Sequential redesign of a nanobody interface on an Alteromonadales chloramphenicol O-acetyltransferase

The target was a chloramphenicol O-acetyltransferase from Alteromonadales, a member of the enzyme family that inactivates the antibiotic chloramphenicol by acetylation. The sequence modelled may represent one domain of the protein.

Target sequence: MKKIELSSWHRKEHFEFYTSFKQPFFNVCGTVDVTKPLNYCKENQLSFFICSLFLLGYTANQIEPFRLRINNNEVDIHDELEISCTVLNNDESFSFCEFGGCKNFDIFYQRATQQLAQVKNGYKSLTSSNNIDNKIFCSVLPWLHFTSFSHAQKQDEHDSVPRIVMGKYKKNHNEIAMPVSVEVHHALVDGLHVGQYFEKLQQNFDDFFDQ

The binder was a nanobody, a single antibody domain that contacts its target mainly through three loops, CDR1 to CDR3. Residues in both chains were numbered sequentially from the first residue shown.

Starting nanobody sequence: QVQLQESGGGLVQAGGSLRLSCAASGSISRFFKSGWYRQAPGKEREFVAGITLGRTREYADSVKGRFTISRDNAKNTVYLQMNSLKPEDTAVYYCAVVDLDSATSLTFGADSMQYWGQGTQVTVSS

Predicted complex (target, then binder):
């Protein structure tokens, strides 16, 4: 983990401006064509849920602003982000499931499979690990093909963790589209970076499993 | 419990091709990594090719460009396509896999593999 040198950072003034906001997070919703990875998962007996989560985090790792975190008025850069995802329990409550690092697909898939098995066996976790700085918080809203999203958030001046939500995919003619909500801290991330995220996300959804 | 059965070995002239298959039973589409290894008489077993669940592939330098590893998760099978065969490729070829549930590294050292097949002979004549 490294730190940004604020005195030489071109976003220093923007950082100071947005950290004064009561609600510094902003949200952008878009769609991703999931036709290719959905077919790949069906043909290879892989979980589309796990594969999609990996791609969300893998893409975020490729975009430096998504790896920045606020820590006591400083900015840390994390090398590898970790996925924490809410999973629906049998009693319709939620547990946090820690899927770990998102740079290597094989390791991620193995860990995710193990963590999901633990939740199915009744293990519940209401909090992630003590170190949440390198997290991305993910959720699935599988009942709705949303076009916009708003999430209740506690106002916490120390929280700069991105939130990414996947919705219900829907077939339109020859394509299958899935809505994705990206919610990020504006002191660290601009609309340009979210645009880059969606562009790279589509590339990864199309190409990651072709190779 | 996983059992592995190799097939496709045999005698071939130099420059020829063979396709080895390794069929697994007992654990379907749960392999974390799979590999091919070979052992010539009087030599140590050596790594030939490996493939992960996500289809990242590795090859020994001696076979790069000539051999291709692949997997078919629906058939629970790993393949080794061997082209441009040379007499020095003559060996017993072994398939090995690691279960998805096992903790392991992404390396393909023989000591990191969990289940092994019985081997199939490949003989390349000059």
């Amino acid at each position: 983990m490294k730190k940004i040198e604020l005195s030489s950072w071109h976003r220093k003034e923007h950082f100071e401006f947005y950290t004064s906001f009561k609600q510094p997070f902003f949200n952008v919703c878009g769609t991703v064509d999931v036709t290719k990875p959905l077919n790949y998962c069906k043909e290879n007996q892989l979980s589309f849920f796990i594969c999609s989560l990996f791609l969300l985090g893998y893409t975020a790792n490729q975009i430096e602003p998504f790896r920045l975190r606020i820590n006591n008025n400083e900015v840390d850069i994390h090398d590898e982000l970790e996925i924490s995802c809410t999973v629906l329990n049998n009693d319709e409550s939620f547990s946090f499931c820690e899927f770990g690092g998102c740079k290597n697909f094989d390791i991620f898939y193995q860990r995710a499979t193990q963590q999901l098995a633990q939740v199915k066996n009744g293990y519940k976790s209401l909090t992630s690990s003590n170190n949440i700085d390198n997290k991305i918080f993910c959720s699935v809203l599988p009942w709705l093909h949303f076009t916009s999203f708003s999430h209740a958030q506690k106002q916490d001046e120390h929280d700069s963790v991105p939130r990414i939500v996947m919705g219900k995919y829907k077939k339109n003619h020859n394509e299958i589209a899935m809505p994705v909500s990206v919610e990020v801290h504006h002191a660290l991330v601009d609309g340009l970076h979210v645009g880059q995220y969606f562009e790279k996300l589509q590339q990864n959804f199309d190409d990651f499993f072709d190779q | 419990q996983v059992q592995l059965q190799e097939s496709g070995g045999g005698l071939v002239q130099a420059g020829g091709s063979l396709r080895l298959s390794c069929a697994a039973s007992g654990s379907i589409s749960r392999f974390f990594k799979s590999g091919w290894y070979r052992q010539a008489p009087g030599k140590e077993r050596e790594f030939v090719a490996g493939i992960t669940l996500g289809r990242t592939r590795e090859y020994a330098d001696s076979v790069k460009g000539r051999f291709t590893i692949s997997r078919d998760n629906a058939k629970n099978t790993v393949y080794l396509q061997m082209n441009s065969l040379k007499p020095e490729d003559t060996a017993v070829y072994y398939c090995a896999v690691v279960d998805l549930d096992s903790a392991t590294s992404l390396t393909f050292g023989a000591d990191s593999m969990q289940y092994w097949g019985q081997g199939t002979q490949v003989t390349v004549s000059s």

The site on the target was formed largely by two helical stretches, one containing Tyr40, Glu43 and Asn44 and the other running from Phe105 to Gln114, with Gln45, Leu46, Asn104 and Gln211 contributed by loops. It was mostly polar, with hydrophobic patches at Leu46, Ile107 and Tyr109. In the starting model, binder Phe32 (CDR1) lay against target Asp106 and Gln110. In CDR2, Thr52, Leu53 and Gly54 gathered around Asp106, while Arg55 reached Tyr40 and Asn44. Framework Asn73 also met Asn44, and CDR3 placed Leu100 on Tyr109 and Gln110 and Leu106 on Ile107. All structures and all changes in binding described here were computed; none was measured. Each variant was compared with the working design, meaning the best one found up to that point.

The first variant carried F32W and D101T. Binder Phe32 packed against target Asp106 and Gln110, whereas Asp101 in CDR3 made only marginal contact with Gln110 and Gln114. With both mutations in place, predicted binding was stronger than for the starting design, and both were carried forward. Trp32 kept the same two neighbours, Thr101 had no steady contact, and the backbone hydrogen bond from Leu100 to Gln110 was lost. The larger aromatic surface of tryptophan may have helped, although the pair was not separated.

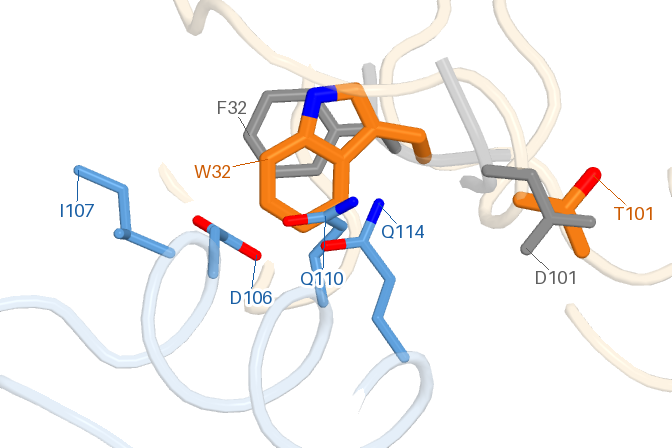
Close-up of F32W and D101T with target Asp106, Ile107, Gln110 and Gln114; old side chains are gray, new ones orange and target residues blue. Each close-up shows one of several predicted models, with close polar atoms joined by dashes; only those that persist from model to model count as bonds in the text.

The next variant combined R30H, R55D, T56V and L100I. In the working design, Arg30 hydrogen-bonded to the side chain and backbone of target Gln45, Arg55 bonded to Asn44 and packed on Tyr40 and Gln211, Thr56 sat at the margin of Asp106, and Leu100 covered Tyr109 and Gln110. The combination appeared to disfavor binding strongly in the prediction, and the working design was retained. The variant could not be placed reliably on the target, so its new contacts are unknown. R55D reversed a charge, a plausible contributor, but the four mutations cannot be told apart.

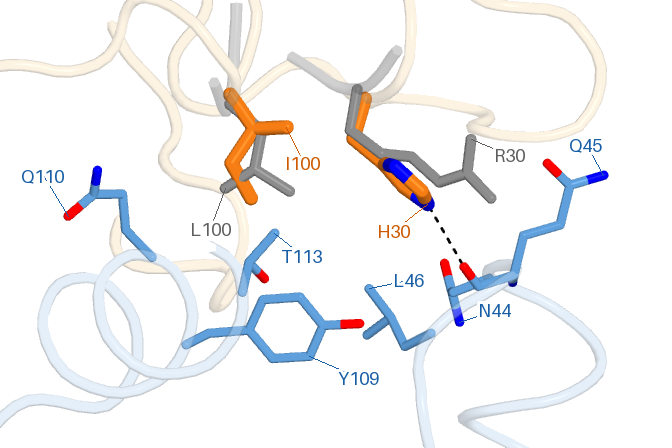
Close-up of L100I and R30H with target Asn44, Gln45, Leu46, Tyr109, Gln110 and Thr113.

A103L and L106E were then introduced together in CDR3. Ala103 had packed on target Gln110, and Leu106 on Asp106 and Ile107. For this variant, the modelled interface was much worse, and neither mutation was kept. No dependable placement was obtained. Glutamate would bring a negative charge towards Asp106, which may explain part of the loss; the share due to A103L is unresolved.

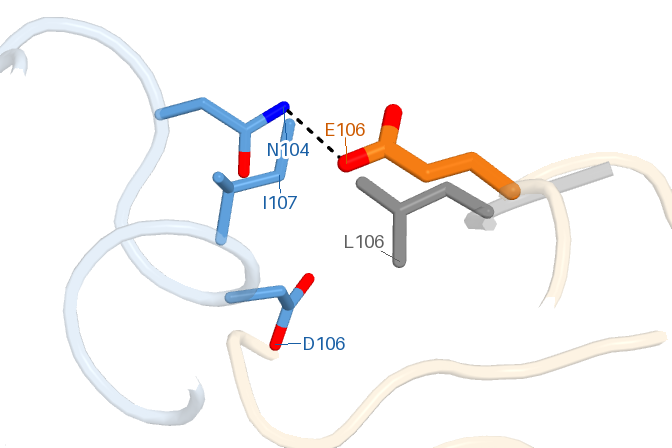
Close-up of L106E with target Asn104, Asp106 and Ile107.

The following variant contained R30I, W32Y, R55G and V98T. Three of these positions were in contact with the target: Arg30 with Gln45, Trp32 with Asp106 and Gln110, and Arg55 with Tyr40, Asn44 and Gln211. Val98 had no steady contact. The variant was classed as strongly affinity-reducing by prediction, and the working design stood. Its position on the target was too uncertain to interpret. R30I and R55G together removed two side chains capable of polar contacts, a likely but unproven cause.

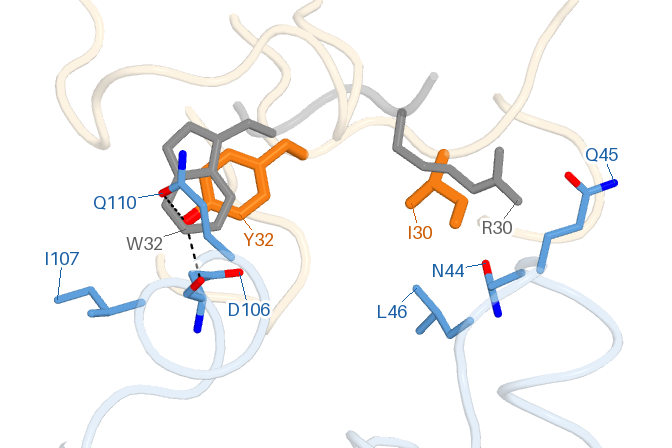
Close-up of W32Y and R30I with target Asn44, Gln45, Leu46, Asp106, Ile107 and Gln110.

R30S, G54H, R55T and L106R were tested next. Arg30 and Arg55 held the contacts already described, Gly54 gave a backbone hydrogen bond to target Asp106, and Leu106 packed on Asp106 and Ile107. When the four were introduced, the predicted complex was far weaker, and none was carried forward. The modelled pose was again unreliable. Replacing glycine with the bulky histidine may have crowded the loop near Asp106, but the other three mutations could equally be responsible.

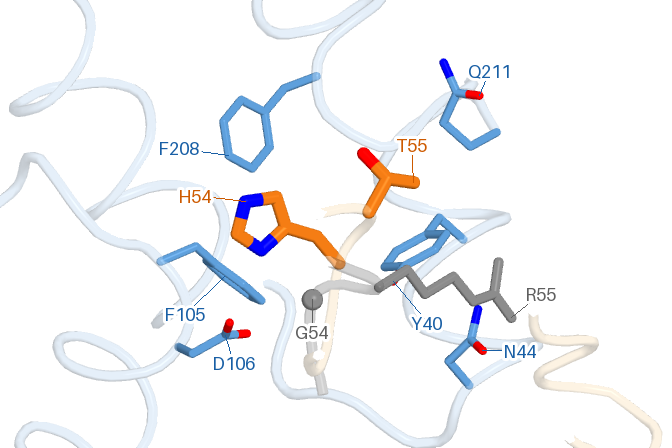
Close-up of G54H and R55T with target Tyr40, Asn44, Phe105, Asp106, Phe208 and Gln211.

T52S was a single mutation in CDR2. Thr52 both hydrogen-bonded to and packed on target Asp106. T52S seemed to diminish the predicted affinity severely, so threonine was retained. No trustworthy arrangement emerged for Ser52. Serine keeps the hydroxyl group but lacks threonine's methyl group, which suggests that the methyl matters; even so, the contacts do not account for so large an effect from so small a change.

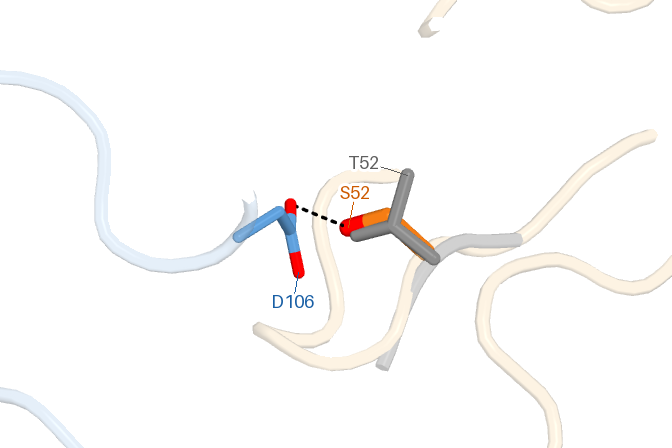
Close-up of T52S with target Asp106.

Another variant joined W32Y, L53V, L100M and T101R. Trp32 packed on target Asp106 and Gln110, Leu53 on Leu46 and Tyr109 with a backbone hydrogen bond to Asp106, and Leu100 on Tyr109 and Gln110; Thr101 made no steady contact. With these mutations in place, binding was predicted to be much weaker than for the working design, which was left unchanged. The model gave no settled pose. Tyrosine and valine are smaller than the residues they replaced, so lost packing is a reasonable suspicion, though no single mutation can be blamed.

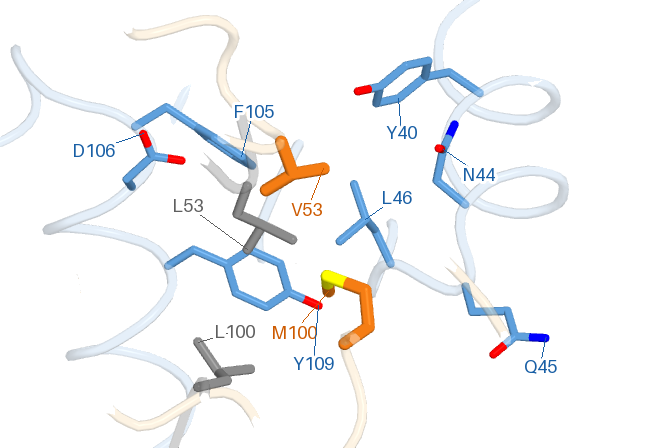
Close-up of L53V and L100M with target Tyr40, Asn44, Gln45, Leu46, Phe105, Asp106 and Tyr109.

The variant with R30K, L53K, G54H and L106W altered CDR1, CDR2 and CDR3 at once. The original residues touched target Gln45 (Arg30), Leu46, Tyr109 and Asp106 (Leu53), Asp106 (Gly54), and Asp106 and Ile107 (Leu106). Taken together, the mutations appeared to disfavor binding heavily in the prediction, and they were discarded. The new contacts could not be assigned with confidence. L53K would place a charge where a hydrophobic residue had met Leu46 and Tyr109, one possible reason among several.

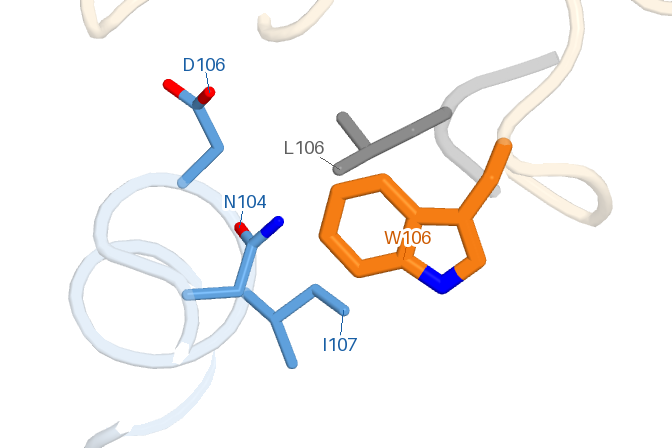
Close-up of L106W, laid onto the earlier design's pose, with target Asn104, Asp106 and Ile107.

S34A replaced a CDR1 residue that had no steady contact with the target. For this variant, the interface was predicted to bind worse, though not drastically so, and Ser34 was kept. Ala34 made no steady contact either. The contacts therefore do not explain the result; loss of the polar hydroxyl may have disturbed the binder's own loop.

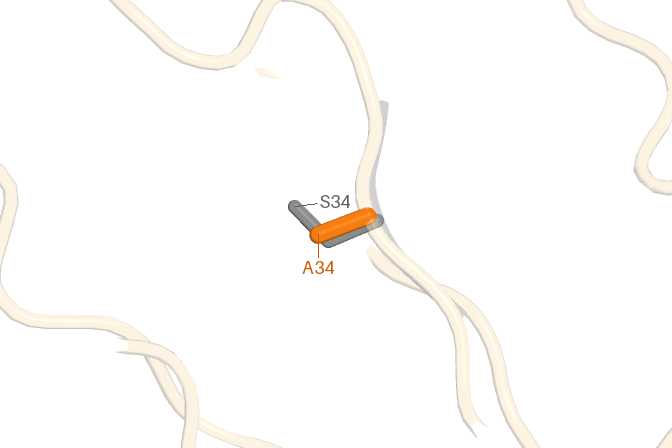
Close-up of S34A, with no target residue close enough to be drawn.

R30Q was then tested alone. Arg30 hydrogen-bonded to both the side chain and the backbone of target Gln45 and packed on the same residue. The mutation was classed as affinity-enhancing by prediction, and Gln30 entered the working design. Its side chain hydrogen-bonded to the backbone of Asn44 and Gln45, while a hydrogen bond from binder Asn73 to Asn44 disappeared. Glutamine is polar but uncharged, so it may keep the hydrogen bonding without the cost of burying a charge.

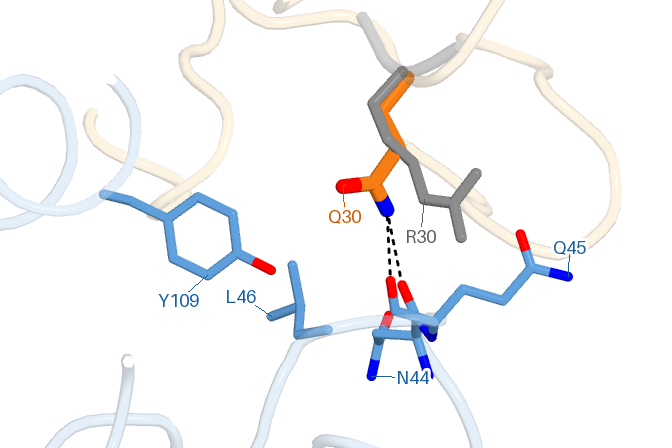
Close-up of R30Q with target Asn44, Gln45, Leu46 and Tyr109.

L100F was a single mutation in CDR3, where Leu100 packed on target Tyr109, Gln110 and Thr113. When it was introduced, the predicted complex was far weaker, and leucine was retained. Phe100 packed only on Tyr109. Trp32 lost a hydrogen bond to the backbone of Asp106 and Arg55 its packing on Tyr40, although Asn73 regained its bond to Asn44. The larger, flat ring was probably a poor fit for the space leucine had filled.

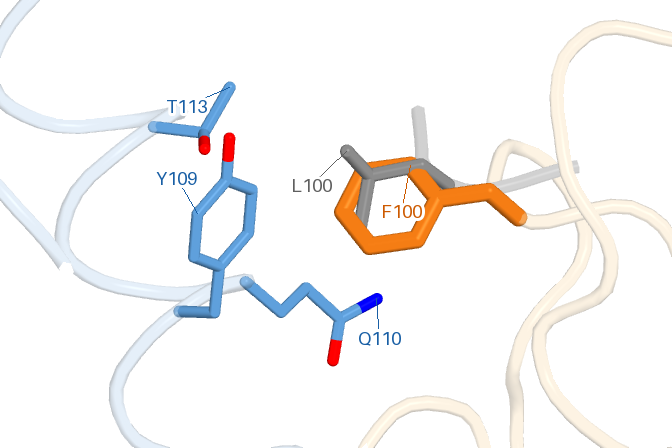
Close-up of L100F with target Tyr109, Gln110 and Thr113.

The next variant carried K33M, L100I, S105T and D111S. Only Leu100 touched the target, at Tyr109, Gln110 and Thr113; the other three had no steady contact. The combination seemed to enhance the predicted affinity, and all four mutations were carried forward. Ile100 packed on Gln110 and Thr113, and the backbone of Ser102 gained hydrogen bonds to Gln110 and Gln114. Gln30 lost its bond to Asn44, and Arg55 its packing on Tyr40. The new Ser102 bonds may account for the gain, but which mutation produced them is unknown.

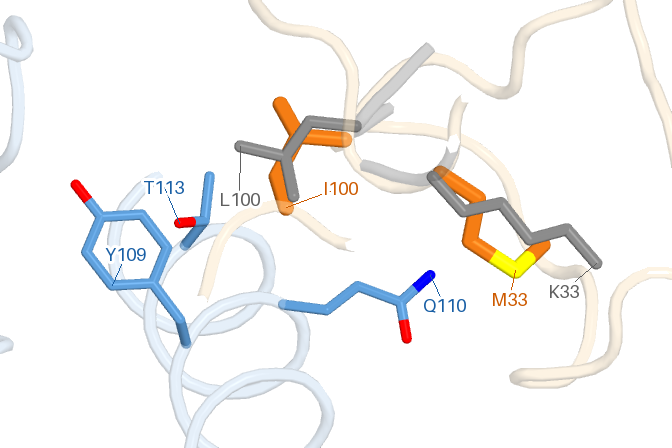
Close-up of L100I and K33M with target Tyr109, Gln110 and Thr113.

I100P changed the same CDR3 position, where Ile100 now packed on target Gln110 and Thr113. With proline in place, binding was predicted to be much weaker than for the working design, and isoleucine stayed. The variant had no reliable pose. Proline restricts the backbone, which could have prevented CDR3 from adopting its earlier shape.

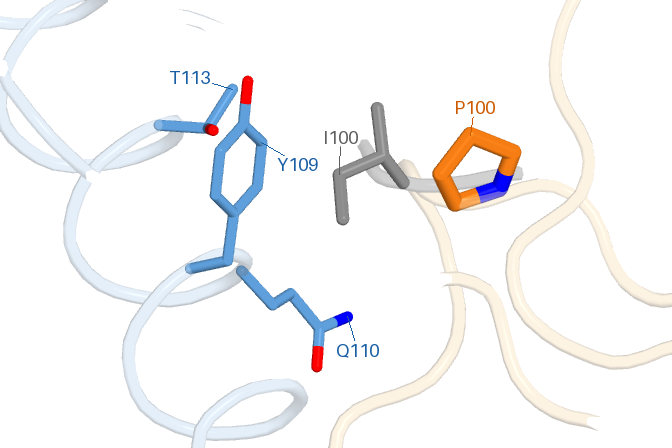
Close-up of I100P with target Tyr109, Gln110 and Thr113.

R55M and L106F were paired next. Arg55 hydrogen-bonded to target Asn44 and packed on Gln211, and Leu106 packed on Asp106 and Ile107. Together they appeared to disfavor binding strongly in the prediction, and neither was adopted. The model did not settle on a placement. Methionine cannot replace arginine's charge or hydrogen bonding, a probable weakness, but the effect of L106F was not isolated.

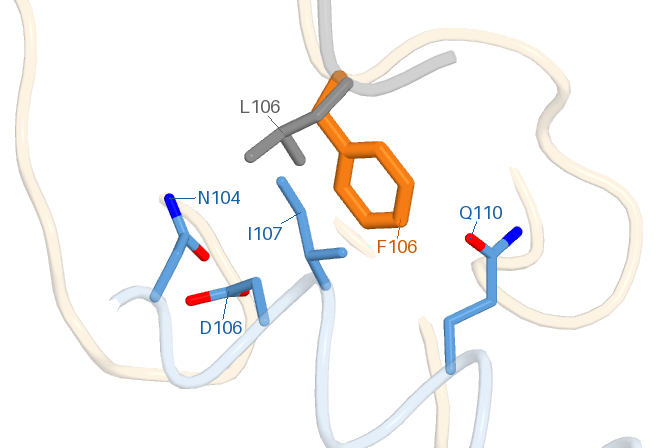
Close-up of L106F with target Asn104, Asp106, Ile107 and Gln110.

R57Y, I100T, S102R and A103F formed another variant. Arg57 was at the edge of target Gln211, Ile100 packed on Gln110 and Thr113, the Ser102 backbone bonded to Gln110 and Gln114, and Ala103 had no steady contact. For this variant, the modelled interface was far worse, and the working design was kept. The binder shifted on the target. Phe103 packed on Gln110 and Gln114, but Thr100 lost steady contact, and the hydrogen bonds from Ser102, Gln30 and Trp32 were gone. The bulk added at positions 102 and 103 may have forced the shift.

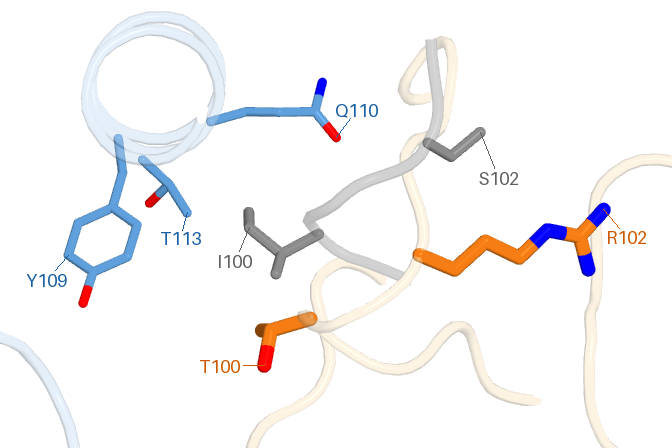
Close-up of I100T and S102R with target Tyr109, Gln110 and Thr113.

The last variant contained R55P, R57K, S102V and L106F. Arg55 bonded to target Asn44 and packed on Gln211, Arg57 lay near Gln211, the Ser102 backbone bonded to Gln110 and Gln114, and Leu106 packed on Asp106 and Ile107. It was classed as strongly affinity-reducing by prediction, and its mutations were rejected. The pose shifted again: Pro55 packed on Phe208, Phe209 and Gln211, and Phe106 added Gln110, but Trp32 lost its contacts with Asp106 and Gln110. The new hydrophobic contacts apparently did not repay the lost polar ones.

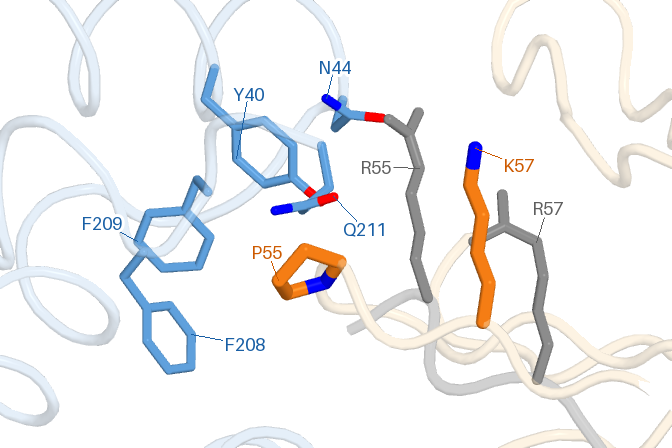
Close-up of R55P and R57K with target Tyr40, Asn44, Phe208, Phe209 and Gln211.

The best design was therefore the one reached with K33M, L100I, S105T and D111S, which also carried F32W, D101T and R30Q. Its predicted binding was far stronger than that of the starting nanobody.

Final nanobody sequence: QVQLQESGGGLVQAGGSLRLSCAASGSISQFWMSGWYRQAPGKEREFVAGITLGRTREYADSVKGRFTISRDNAKNTVYLQMNSLKPEDTAVYYCAVVDITSATTLTFGASSMQYWGQGTQVTVSS

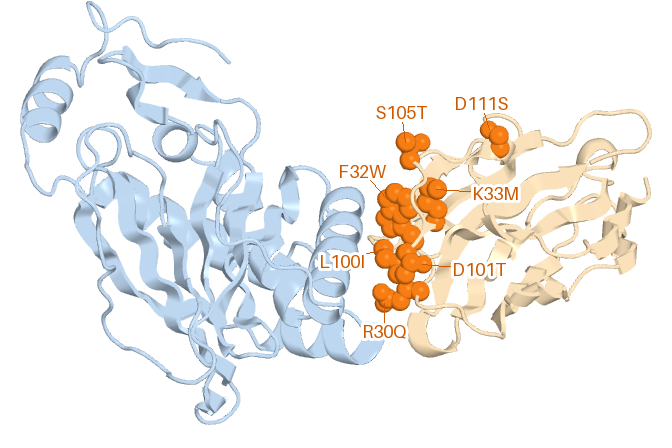
The whole final complex, with the target pale blue, the binder pale orange and the side chains that differ from the start shown as orange spheres.

The predictions favor a binder that surrounds target Asp106 and anchors on both sides of it. Position 52 needs threonine, the clearest single requirement, since even serine was predicted to be much worse. Position 32 appears to suit a large aromatic residue, with tryptophan in the best design; tyrosine occurred only in unsuccessful combinations. At position 30, an uncharged polar glutamine that reaches the backbone of Gln45 was favored over arginine. Position 100 calls for a compact aliphatic side chain against Gln110 and Thr113: phenylalanine and proline each failed alone, whereas isoleucine appeared in both a weaker and a stronger combination and so depends on its surroundings. Ser34 is best left alone despite its lack of target contact.

The remaining lessons are less certain, because they rest on grouped mutations. Leu53 on Leu46 and Tyr109, Gly54 beside Asp106, Arg55 near Asn44 and Gln211, and Leu106 on Asp106 and Ile107 were all better kept, as every variant that changed them was predicted to be much weaker. Small residues at 102 and 103 also seem prudent, with the Ser102 backbone free to meet Gln110 and Gln114. What to avoid, on this evidence, is negative charge near Asp106, added bulk in CDR3, and hydrophobic gains bought by displacing Trp32.